# Mutating an antibody against an MpsC domain protein

One aspartate, on a strand in the middle of an acidic surface, was touched by both chains of the starting antibody. It belonged to the target, the Na+-translocating membrane potential-generating system MpsC domain-containing protein from Bacillota. The structures and binding outcomes described here were all predicted by a model, not measured.

Target sequence: MTKERMNAIRIIDELIAYFFAQQITDINIDLDYGLSQTEISVQGPCKEEPADLDQLEDVLNSERQEELEEYYSSLLGENRNYHELNLLGALVDGADITFDNQQLSITVYRKRS

Starting antibody Fv, heavy and light chains: VH: EVQLLESGGDLIQPGGSLRLSCAASGVTVRYNYMSWVRQAPGKGLEWVSIITRKGGIYYADSVKGRFTISRDNSKNTLYLQMHSLRAEDTAVYYCARFLYKNGMDVWGKGTTVTVSS VL: DIVMTQSPSFLSASVGDRVTITCRASQGIKKHLAWYQQKPGKAPKLLIQAASILRSGVPSRFSGSGSGTEFTLTISSLQPEDFATYYCQQVNTLVLTFGQGTKVEIK

Modelled complex:
Amino acid sequence: MTKERMNAIRIIDELIAYFFAQQITDINIDLDYGLSQTEISVQGPCKEEPADLDQLEDVLNSERQEELEEYYSSLLGENRNYHELNLLGALVDGADITFDNQQLSITVYRKRS
Amino acid sequence: EVQLLESGGDLIQPGGSLRLSCAASGVTVRYNYMSWVRQAPGKGLEWVSIITRKGGIYYADSVKGRFTISRDNSKNTLYLQMHSLRAEDTAVYYCARFLYKNGMDVWGKGTTVTVSS
Amino acid sequence: DIVMTQSPSFLSASVGDRVTITCRASQGIKKHLAWYQQKPGKAPKLLIQAASILRSGVPSRFSGSGSGTEFTLTISSLQPEDFATYYCQQVNTLVLTFGQGTKVEIK
């Protein structure tokens, strides 16, 4: 089990880091650690649409690759912003991203095998 | 509370024009991919058009040149302007929010367009 | 345009049956496939995204699988409320084509 729990923790860590980078400090986190899939939802107030929203959608909805997942999970970060997005993309199977009513909401999914 | 409410459906003669509206609440039209989907009586779903967050526009081949999707961000409303209507355009027209690469998670209840002599 | 072909178009089944619906894409769409349920007189409801990810509140008897060009929706034990029409949709491109639908009826 410990690998999948560690991955859930890393996903939450990276999502919180993204929210802090957007200057969002009032953060709600919901983790549903199910048998067949993990769902992590993070929301917070956000005054302006994040400039990188389209990039984030593309990265988080790309095909998950197990080889890159292991590589990024162990890597030394040299470019923190790009490293963090690539790590998150390697760990999740998809994401719903919305920005409505001055609230940023990111829900990510990770399928269990 | 998320809601999409279509209006403007009517009975109209072939060759006529009609504008459909979709009033949104809880979904900000400016920040979302918004789409029209139609369903003819007794038939399947047919995607019609989409406008992206940045204003990119795509149409089904069956409606290109006759239909125009647009939005009014100040009214939080999506539109479908229809011209040169044909009998085969008869359908319930749904407004939907599209989650990029994932699917249409919010739908209106539809508005009915009937094109008949 | 990417053509989505569902099979079967029509299916008659009993409560408790295992039901499988297939969807084929005319070209590769990776995992970018959605499944919808529609009951008469109602708007469609998104059940599954990314080929296999269940939407919140969707019963666990529903499952999806596949990648590339071939996809399946499975209902492990059909319930009375599952009699509906099911649609797949490719969402890899912004020309968001649907399959023709599969109507599931009570035997």

Residues are numbered sequentially along each chain, not by an antibody scheme. That aspartate was the target's Asp96, and beside its sheet lay a helix carrying Asp54, Glu57, Asp58 and Asn61. Each variant was compared with the parent sequence, meaning the best design up to that point.

## Heavy-chain threonine 28 to aspartate

Thr28, in CDR-H1, hydrogen bonded through its backbone to the target's Asp100. With aspartate there, computed binding went up, and this variant became the parent sequence.

Asp28 kept that bond, rested against Asp100 and added a hydrogen bond to the backbone of the target's Asn101. The new bond probably outweighed the cost of bringing like charges together.

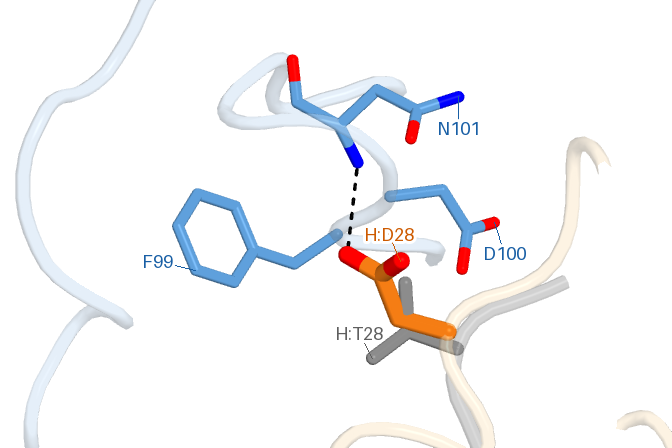
Heavy-chain threonine 28 to aspartate beside target Phe99, Asp100 and Asn101, with the old side chain gray, the new one orange and target residues blue. Each close-up shows one of several predicted models, with close polar atoms joined by dashes; the text counts only contacts that most of the models share.

## Light-chain lysine 30 to serine

Lys30, in CDR-L1, lay against the target's Glu63. Serine left computed binding about level, so lysine stayed.

Ser30 only grazed Glu63. The lysine had formed no salt bridge there, which may explain why it was dispensable.

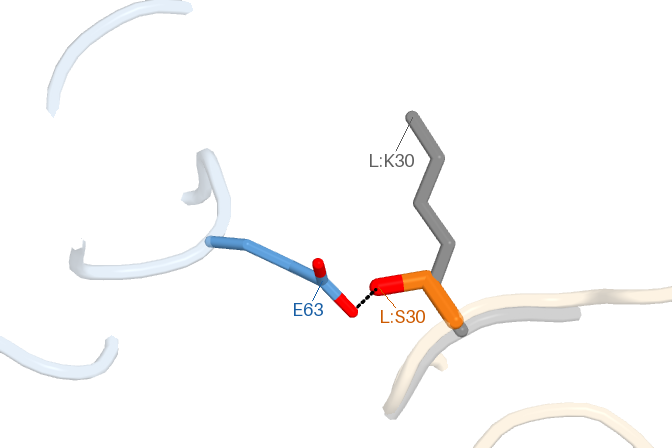
Light-chain lysine 30 to serine near target Glu63.

## Heavy-chain asparagine 102 to histidine, light-chain isoleucine 53 to serine

Asn102, in CDR-H3, hydrogen bonded to the target's Asn61, Asp96 and Ala95 backbone, while Ile53, in CDR-L2, leaned on its Tyr109 and Lys111. Together the mutations sent computed binding sharply down, and both were dropped.

His102 kept the bonds to Asn61 and Asp96 and pressed against neighboring residues, but lost the Ala95 bond. Ser53 gave up the isoleucine's contacts and merely brushed the target's Gln37. Heavy-chain Asp28 also lost its Asn101 bond. Either mutation could have been responsible.

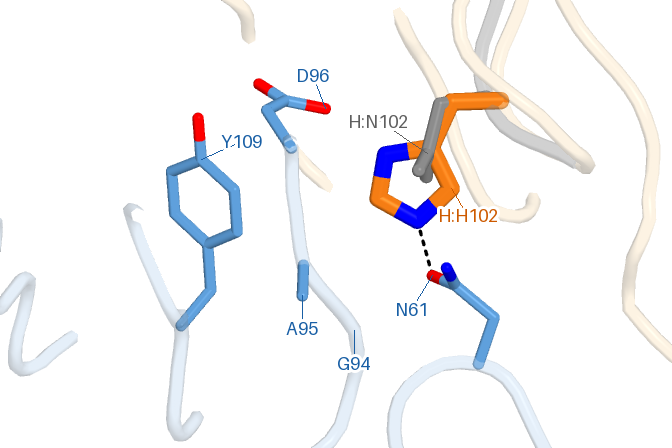
Heavy-chain asparagine 102 to histidine among target Asn61, Gly94, Ala95, Asp96 and Tyr109.

## Heavy-chain aspartate 28 to leucine

Asp28 touched the target's Asp100 and bonded to the Asn101 backbone. Computed binding fell a long way with leucine, and aspartate was retained.

Leu28 still met Asp100 but could not make the Asn101 bond. Threonine had lacked that bond too, so the size of the drop may also reflect a larger, greasy side chain in polar surroundings.

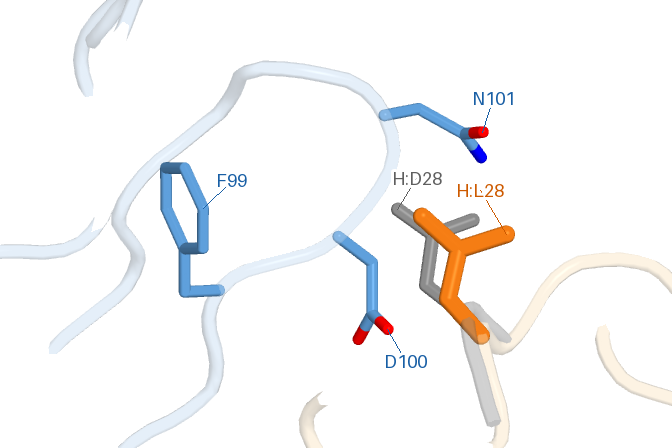
Heavy-chain aspartate 28 to leucine beside target Phe99, Asp100 and Asn101.

## Heavy-chain arginine 53 to glutamate

Arg53, in CDR-H2, lay against the target's Leu53 and formed salt bridges with its Asp54 and Glu57. Reversing the charge drove computed binding far down, and the parent sequence stood.

The antibody could no longer be placed reliably on the target. Glutamate presumably turned attraction to the acidic helix into repulsion.

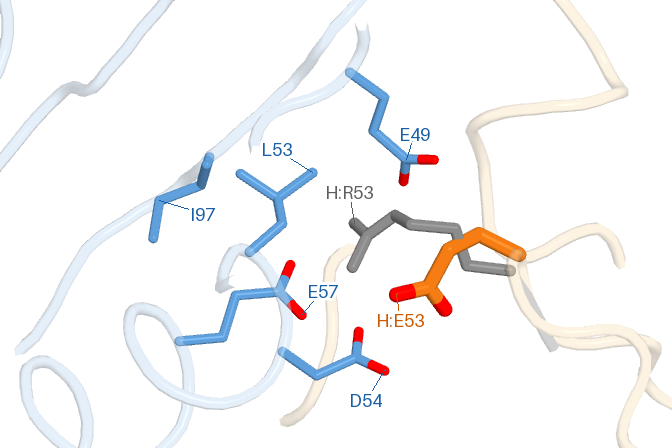
Heavy-chain arginine 53 to glutamate, overlaid on the parent's pose, with target Glu49, Leu53, Asp54, Glu57 and Ile97.

## Light-chain serine 52 to phenylalanine

Ser52, in CDR-L2, made only glancing contact with the target's Gln37 and Lys111. Phenylalanine raised computed binding and joined the parent sequence.

Its ring settled against the target's Asp93 and Lys111, and its backbone hydrogen bonded to Lys111. A lysine's long hydrocarbon stem makes a good surface for a ring, which likely filled space that serine had left open.

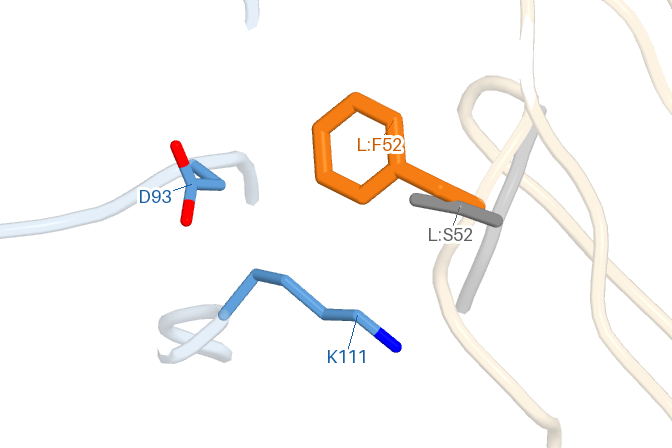
Light-chain serine 52 to phenylalanine with target Asp93 and Lys111.

## Light-chain serine 56 to methionine

Ser56, also in CDR-L2, scarcely reached the target's Glu39. Computed binding held steady with methionine, which was not adopted.

Met56 made the same faint contact, suggesting that this position lay too far out for extra length to matter.

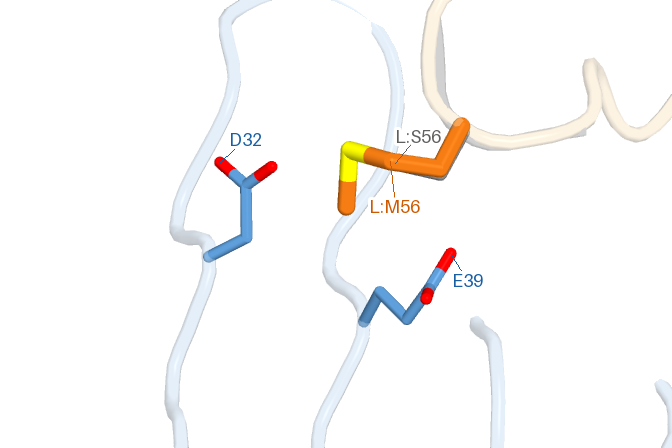
Light-chain serine 56 to methionine near target Asp32 and Glu39.

## Light-chain alanine 50 to phenylalanine

Ala50, in CDR-L2, had no consistent contact with the target. A ring here took computed binding down steeply, so alanine remained.

Phe50 touched the target's Glu63 and Asp93, while light-chain Lys31 lost its bond to the Asp93 backbone. The ring may have crowded a polar junction: added contact did not mean a better fit.

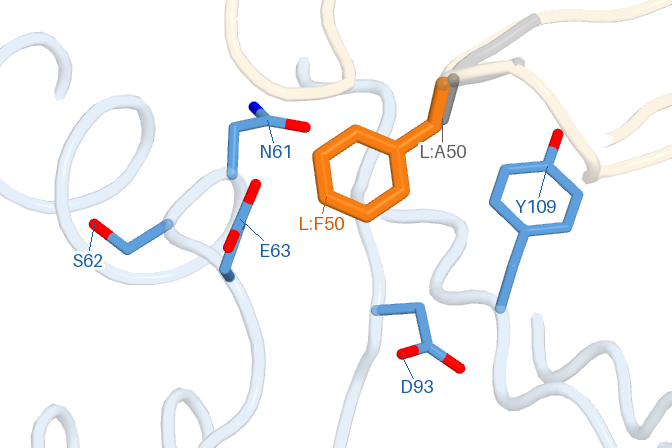
Light-chain alanine 50 to phenylalanine among target Asn61, Ser62, Glu63, Asp93 and Tyr109.

## Light-chain lysine 31 to asparagine and leucine 54 to tyrosine

Lys31 hydrogen bonded to the backbones of the target's Ser62 and Asp93, and through its own backbone to Glu63. Leu54 made a backbone hydrogen bond to the target's Gln37. Computed binding rose, and both mutations were carried forward.

Asn31 held on to Glu63 but released Ser62 and Asp93. Tyr54 kept the backbone bond, lay along Ser36 and Gln37, and hydrogen bonded to Ser36. Elsewhere, light-chain Ser67 gained a bond to Glu63, and heavy-chain Tyr100 nestled against Asp58. The footprint widened, but the gain could not be assigned to either mutation alone.

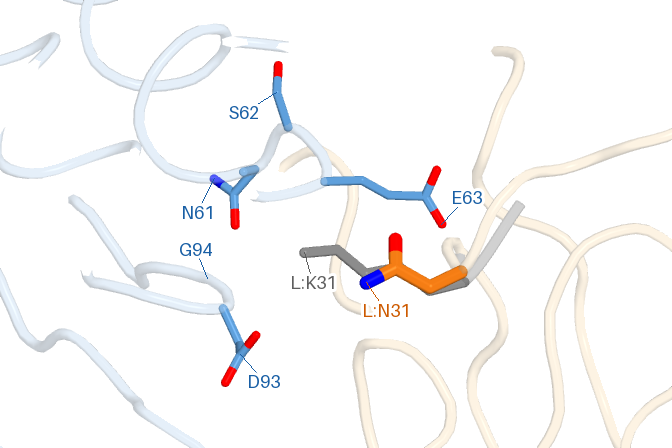
Light-chain lysine 31 to asparagine with target Asn61, Ser62, Glu63, Asp93 and Gly94.

## Heavy-chain tyrosine 31 to arginine

Tyr31, in CDR-H1, rested on the target's Glu49 and Phe99. With arginine, computed binding went down, and tyrosine was kept.

Arg31 formed a salt bridge with Glu49 and still touched Phe99, while heavy-chain Tyr100 eased away from Asp58. An aromatic ring probably suited Phe99 better than a flexible, charged side chain did.

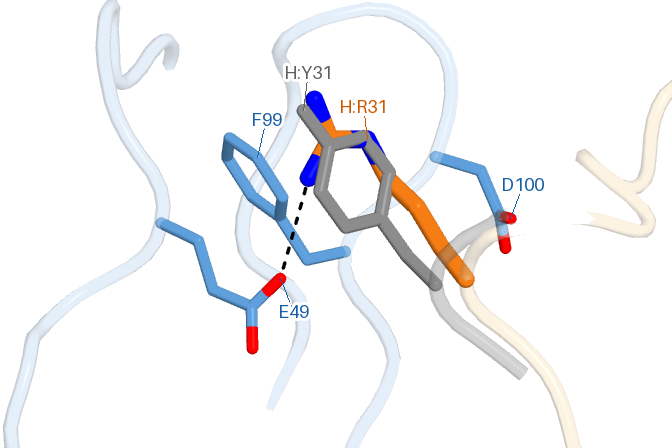
Heavy-chain tyrosine 31 to arginine beside target Glu49, Phe99 and Asp100.

## Heavy-chain arginine 53 to valine, light-chain tyrosine 54 to arginine

Arg53 bridged the target's Asp54 and Glu57, and Tyr54 covered its Ser36 and Gln37. Computed binding plunged, and neither mutation was taken up.

No dependable pose emerged. Losing the salt bridges was a plausible cause, given the earlier glutamate result, though replacing the tyrosine may have contributed.

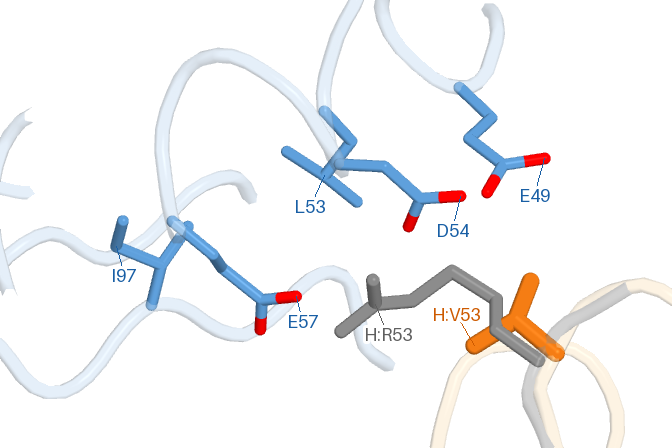
Heavy-chain arginine 53 to valine, overlaid on the parent's pose, with target Glu49, Leu53, Asp54, Glu57 and Ile97.

## Light-chain isoleucine 53 to glutamate

In this parent sequence, Ile53 sat against the target's Asp93, Tyr109 and Lys111. Glutamate brought computed binding down heavily and was discarded.

Glu53 still touched Tyr109 and bonded to the target's Gly94 backbone, but lost Asp93 and Lys111. This spot seemed to prefer a nonpolar side chain, which would also fit the earlier variant containing serine.

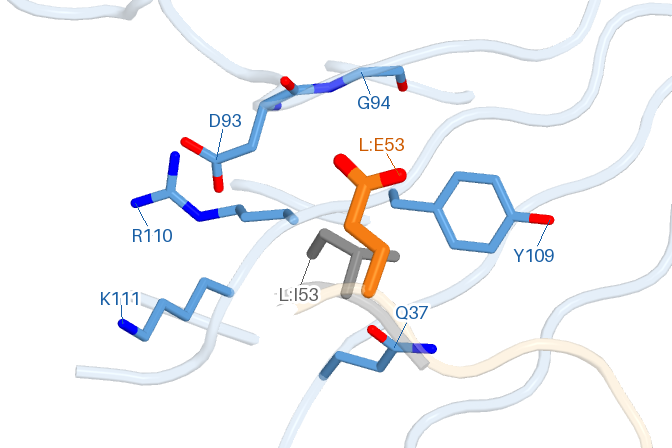
Light-chain isoleucine 53 to glutamate among target Gln37, Asp93, Gly94, Tyr109, Arg110 and Lys111.

## Heavy-chain tyrosine 100 to asparagine

Tyr100, in CDR-H3, lay across the target's Glu57 and Asp58 and hydrogen bonded to Asp58. There was little change in computed binding, and the parent sequence kept tyrosine.

Asn100 hydrogen bonded to Glu57 instead. One polar contact with the helix apparently substituted for another, making the ring less important than it looked.

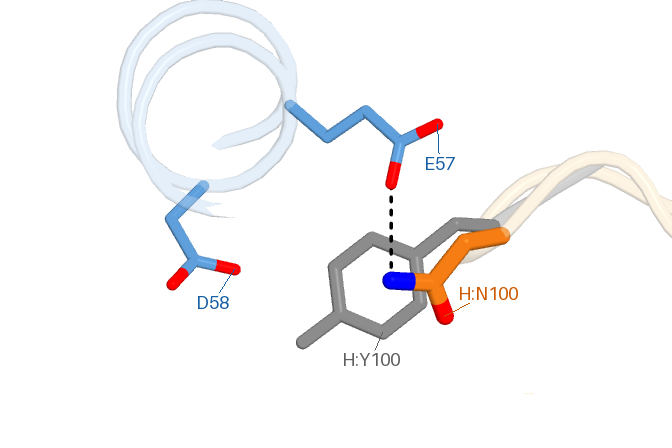
Heavy-chain tyrosine 100 to asparagine with target Glu57 and Asp58.

## Light-chain histidine 32 to valine

His32, in CDR-L1, just skimmed the target's Asn61. Valine lowered computed binding, so histidine stayed.

Val32 made no lasting target contact. Meanwhile, heavy-chain Tyr100 lost its hold on Asp58, and heavy-chain Lys101 left Asn61. The histidine may have worked indirectly, by supporting CDR-H3.

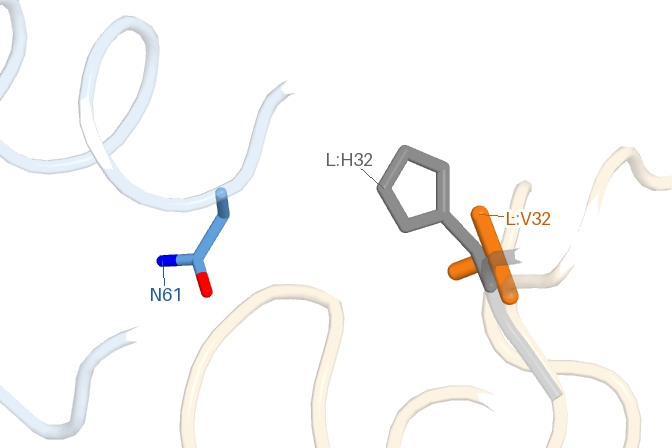
Light-chain histidine 32 to valine near target Asn61.

## Heavy-chain tyrosine 100 to lysine, light-chain isoleucine 53 to asparagine

Tyr100 contacted the target's Glu57 and Asp58, and Ile53 its Asp93, Tyr109 and Lys111. The pair produced a large fall in computed binding and was set aside.

Lys100 formed salt bridges with Asp54 and Asp58. Asn53 bonded to Gln37 and still touched Tyr109, but lost Asp93 and Lys111. Earlier single mutations made the missing isoleucine the likelier cause, although lysine was never tested alone.

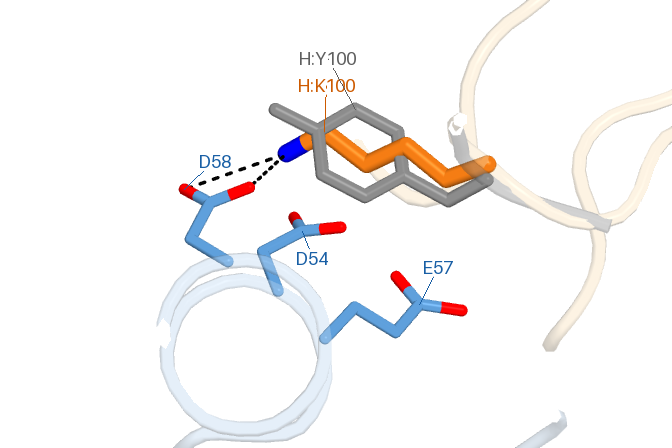
Heavy-chain tyrosine 100 to lysine with target Asp54, Glu57 and Asp58.

## Heavy-chain arginine 53 to aspartate, light-chain lysine 30 to isoleucine

Arg53 paired with the target's Asp54 and Glu57, while Lys30 lay against its Glu63. Computed binding went far down, leaving the parent sequence unchanged.

The modelled complex had no trustworthy arrangement. Since light-chain position 30 had tolerated serine, suspicion fell mainly on the aspartate, another acid facing the acidic helix.

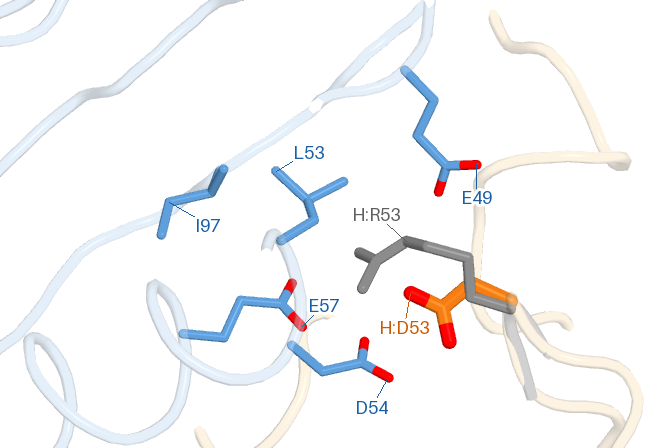
Heavy-chain arginine 53 to aspartate, overlaid on the parent's pose, with target Glu49, Leu53, Asp54, Glu57 and Ile97.

## Light-chain arginine 55 to threonine

Arg55, in CDR-L2, formed a salt bridge with the target's Asp96. Threonine took computed binding down and was not kept.

Thr55 had no stable contact with the target, and light-chain Asn31 lost its backbone bond to Glu63. Short and uncharged, threonine presumably could not stand in for arginine at Asp96.

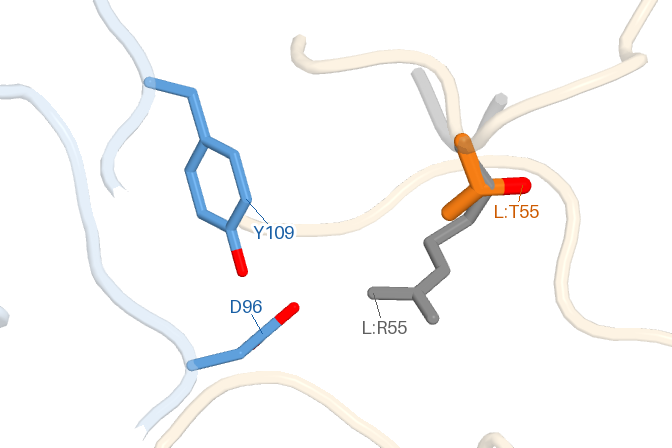
Light-chain arginine 55 to threonine with target Asp96 and Tyr109.

## The resulting design

The best design combined heavy-chain threonine 28 to aspartate with light-chain lysine 31 to asparagine, serine 52 to phenylalanine and leucine 54 to tyrosine. Its computed binding was far above that of the starting antibody, and its interface was predicted with confidence.

Final sequence: VH: EVQLLESGGDLIQPGGSLRLSCAASGVDVRYNYMSWVRQAPGKGLEWVSIITRKGGIYYADSVKGRFTISRDNSKNTLYLQMHSLRAEDTAVYYCARFLYKNGMDVWGKGTTVTVSS VL: DIVMTQSPSFLSASVGDRVTITCRASQGIKNHLAWYQQKPGKAPKLLIQAAFIYRSGVPSRFSGSGSGTEFTLTISSLQPEDFATYYCQQVNTLVLTFGQGTKVEIK

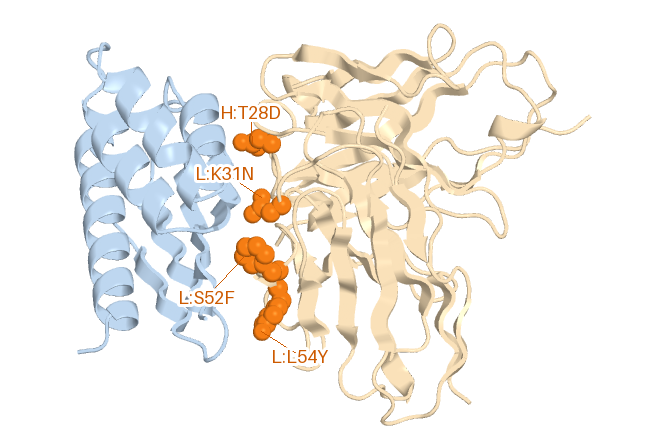
The whole final complex, with the target pale blue, the antibody pale orange and side chains that differ from the start as orange spheres.

## What this target wants from a binder

The predictions favored positive charge in specific places: heavy-chain Arg53 facing the target's Asp54 and Glu57, and light-chain Arg55 facing Asp96. Heavy-chain Lys54 and Arg97 also formed salt bridges, and heavy-chain Asn102 linked helix to sheet with hydrogen bonds, though none of these was tested alone.

On the sheet, they favored nonpolar and aromatic side chains: light-chain Phe52 and Ile53 over the target's Asp93, Tyr109 and Lys111, and heavy-chain Tyr31 on Phe99. Heavy-chain position 28 did best with aspartate reaching the Asn101 backbone. Light-chain Asn31 and Tyr54 helped as a pair, and light-chain His32 was worth keeping despite its slight contact. Light-chain positions 30 and 56 and heavy-chain position 100 each tolerated a substitution.

The predictions argued against removing heavy-chain Arg53, making light-chain position 53 polar, or placing a ring at light-chain position 50 or leucine at heavy-chain position 28. Even on this acidic surface, a new salt bridge was no guarantee of better computed binding.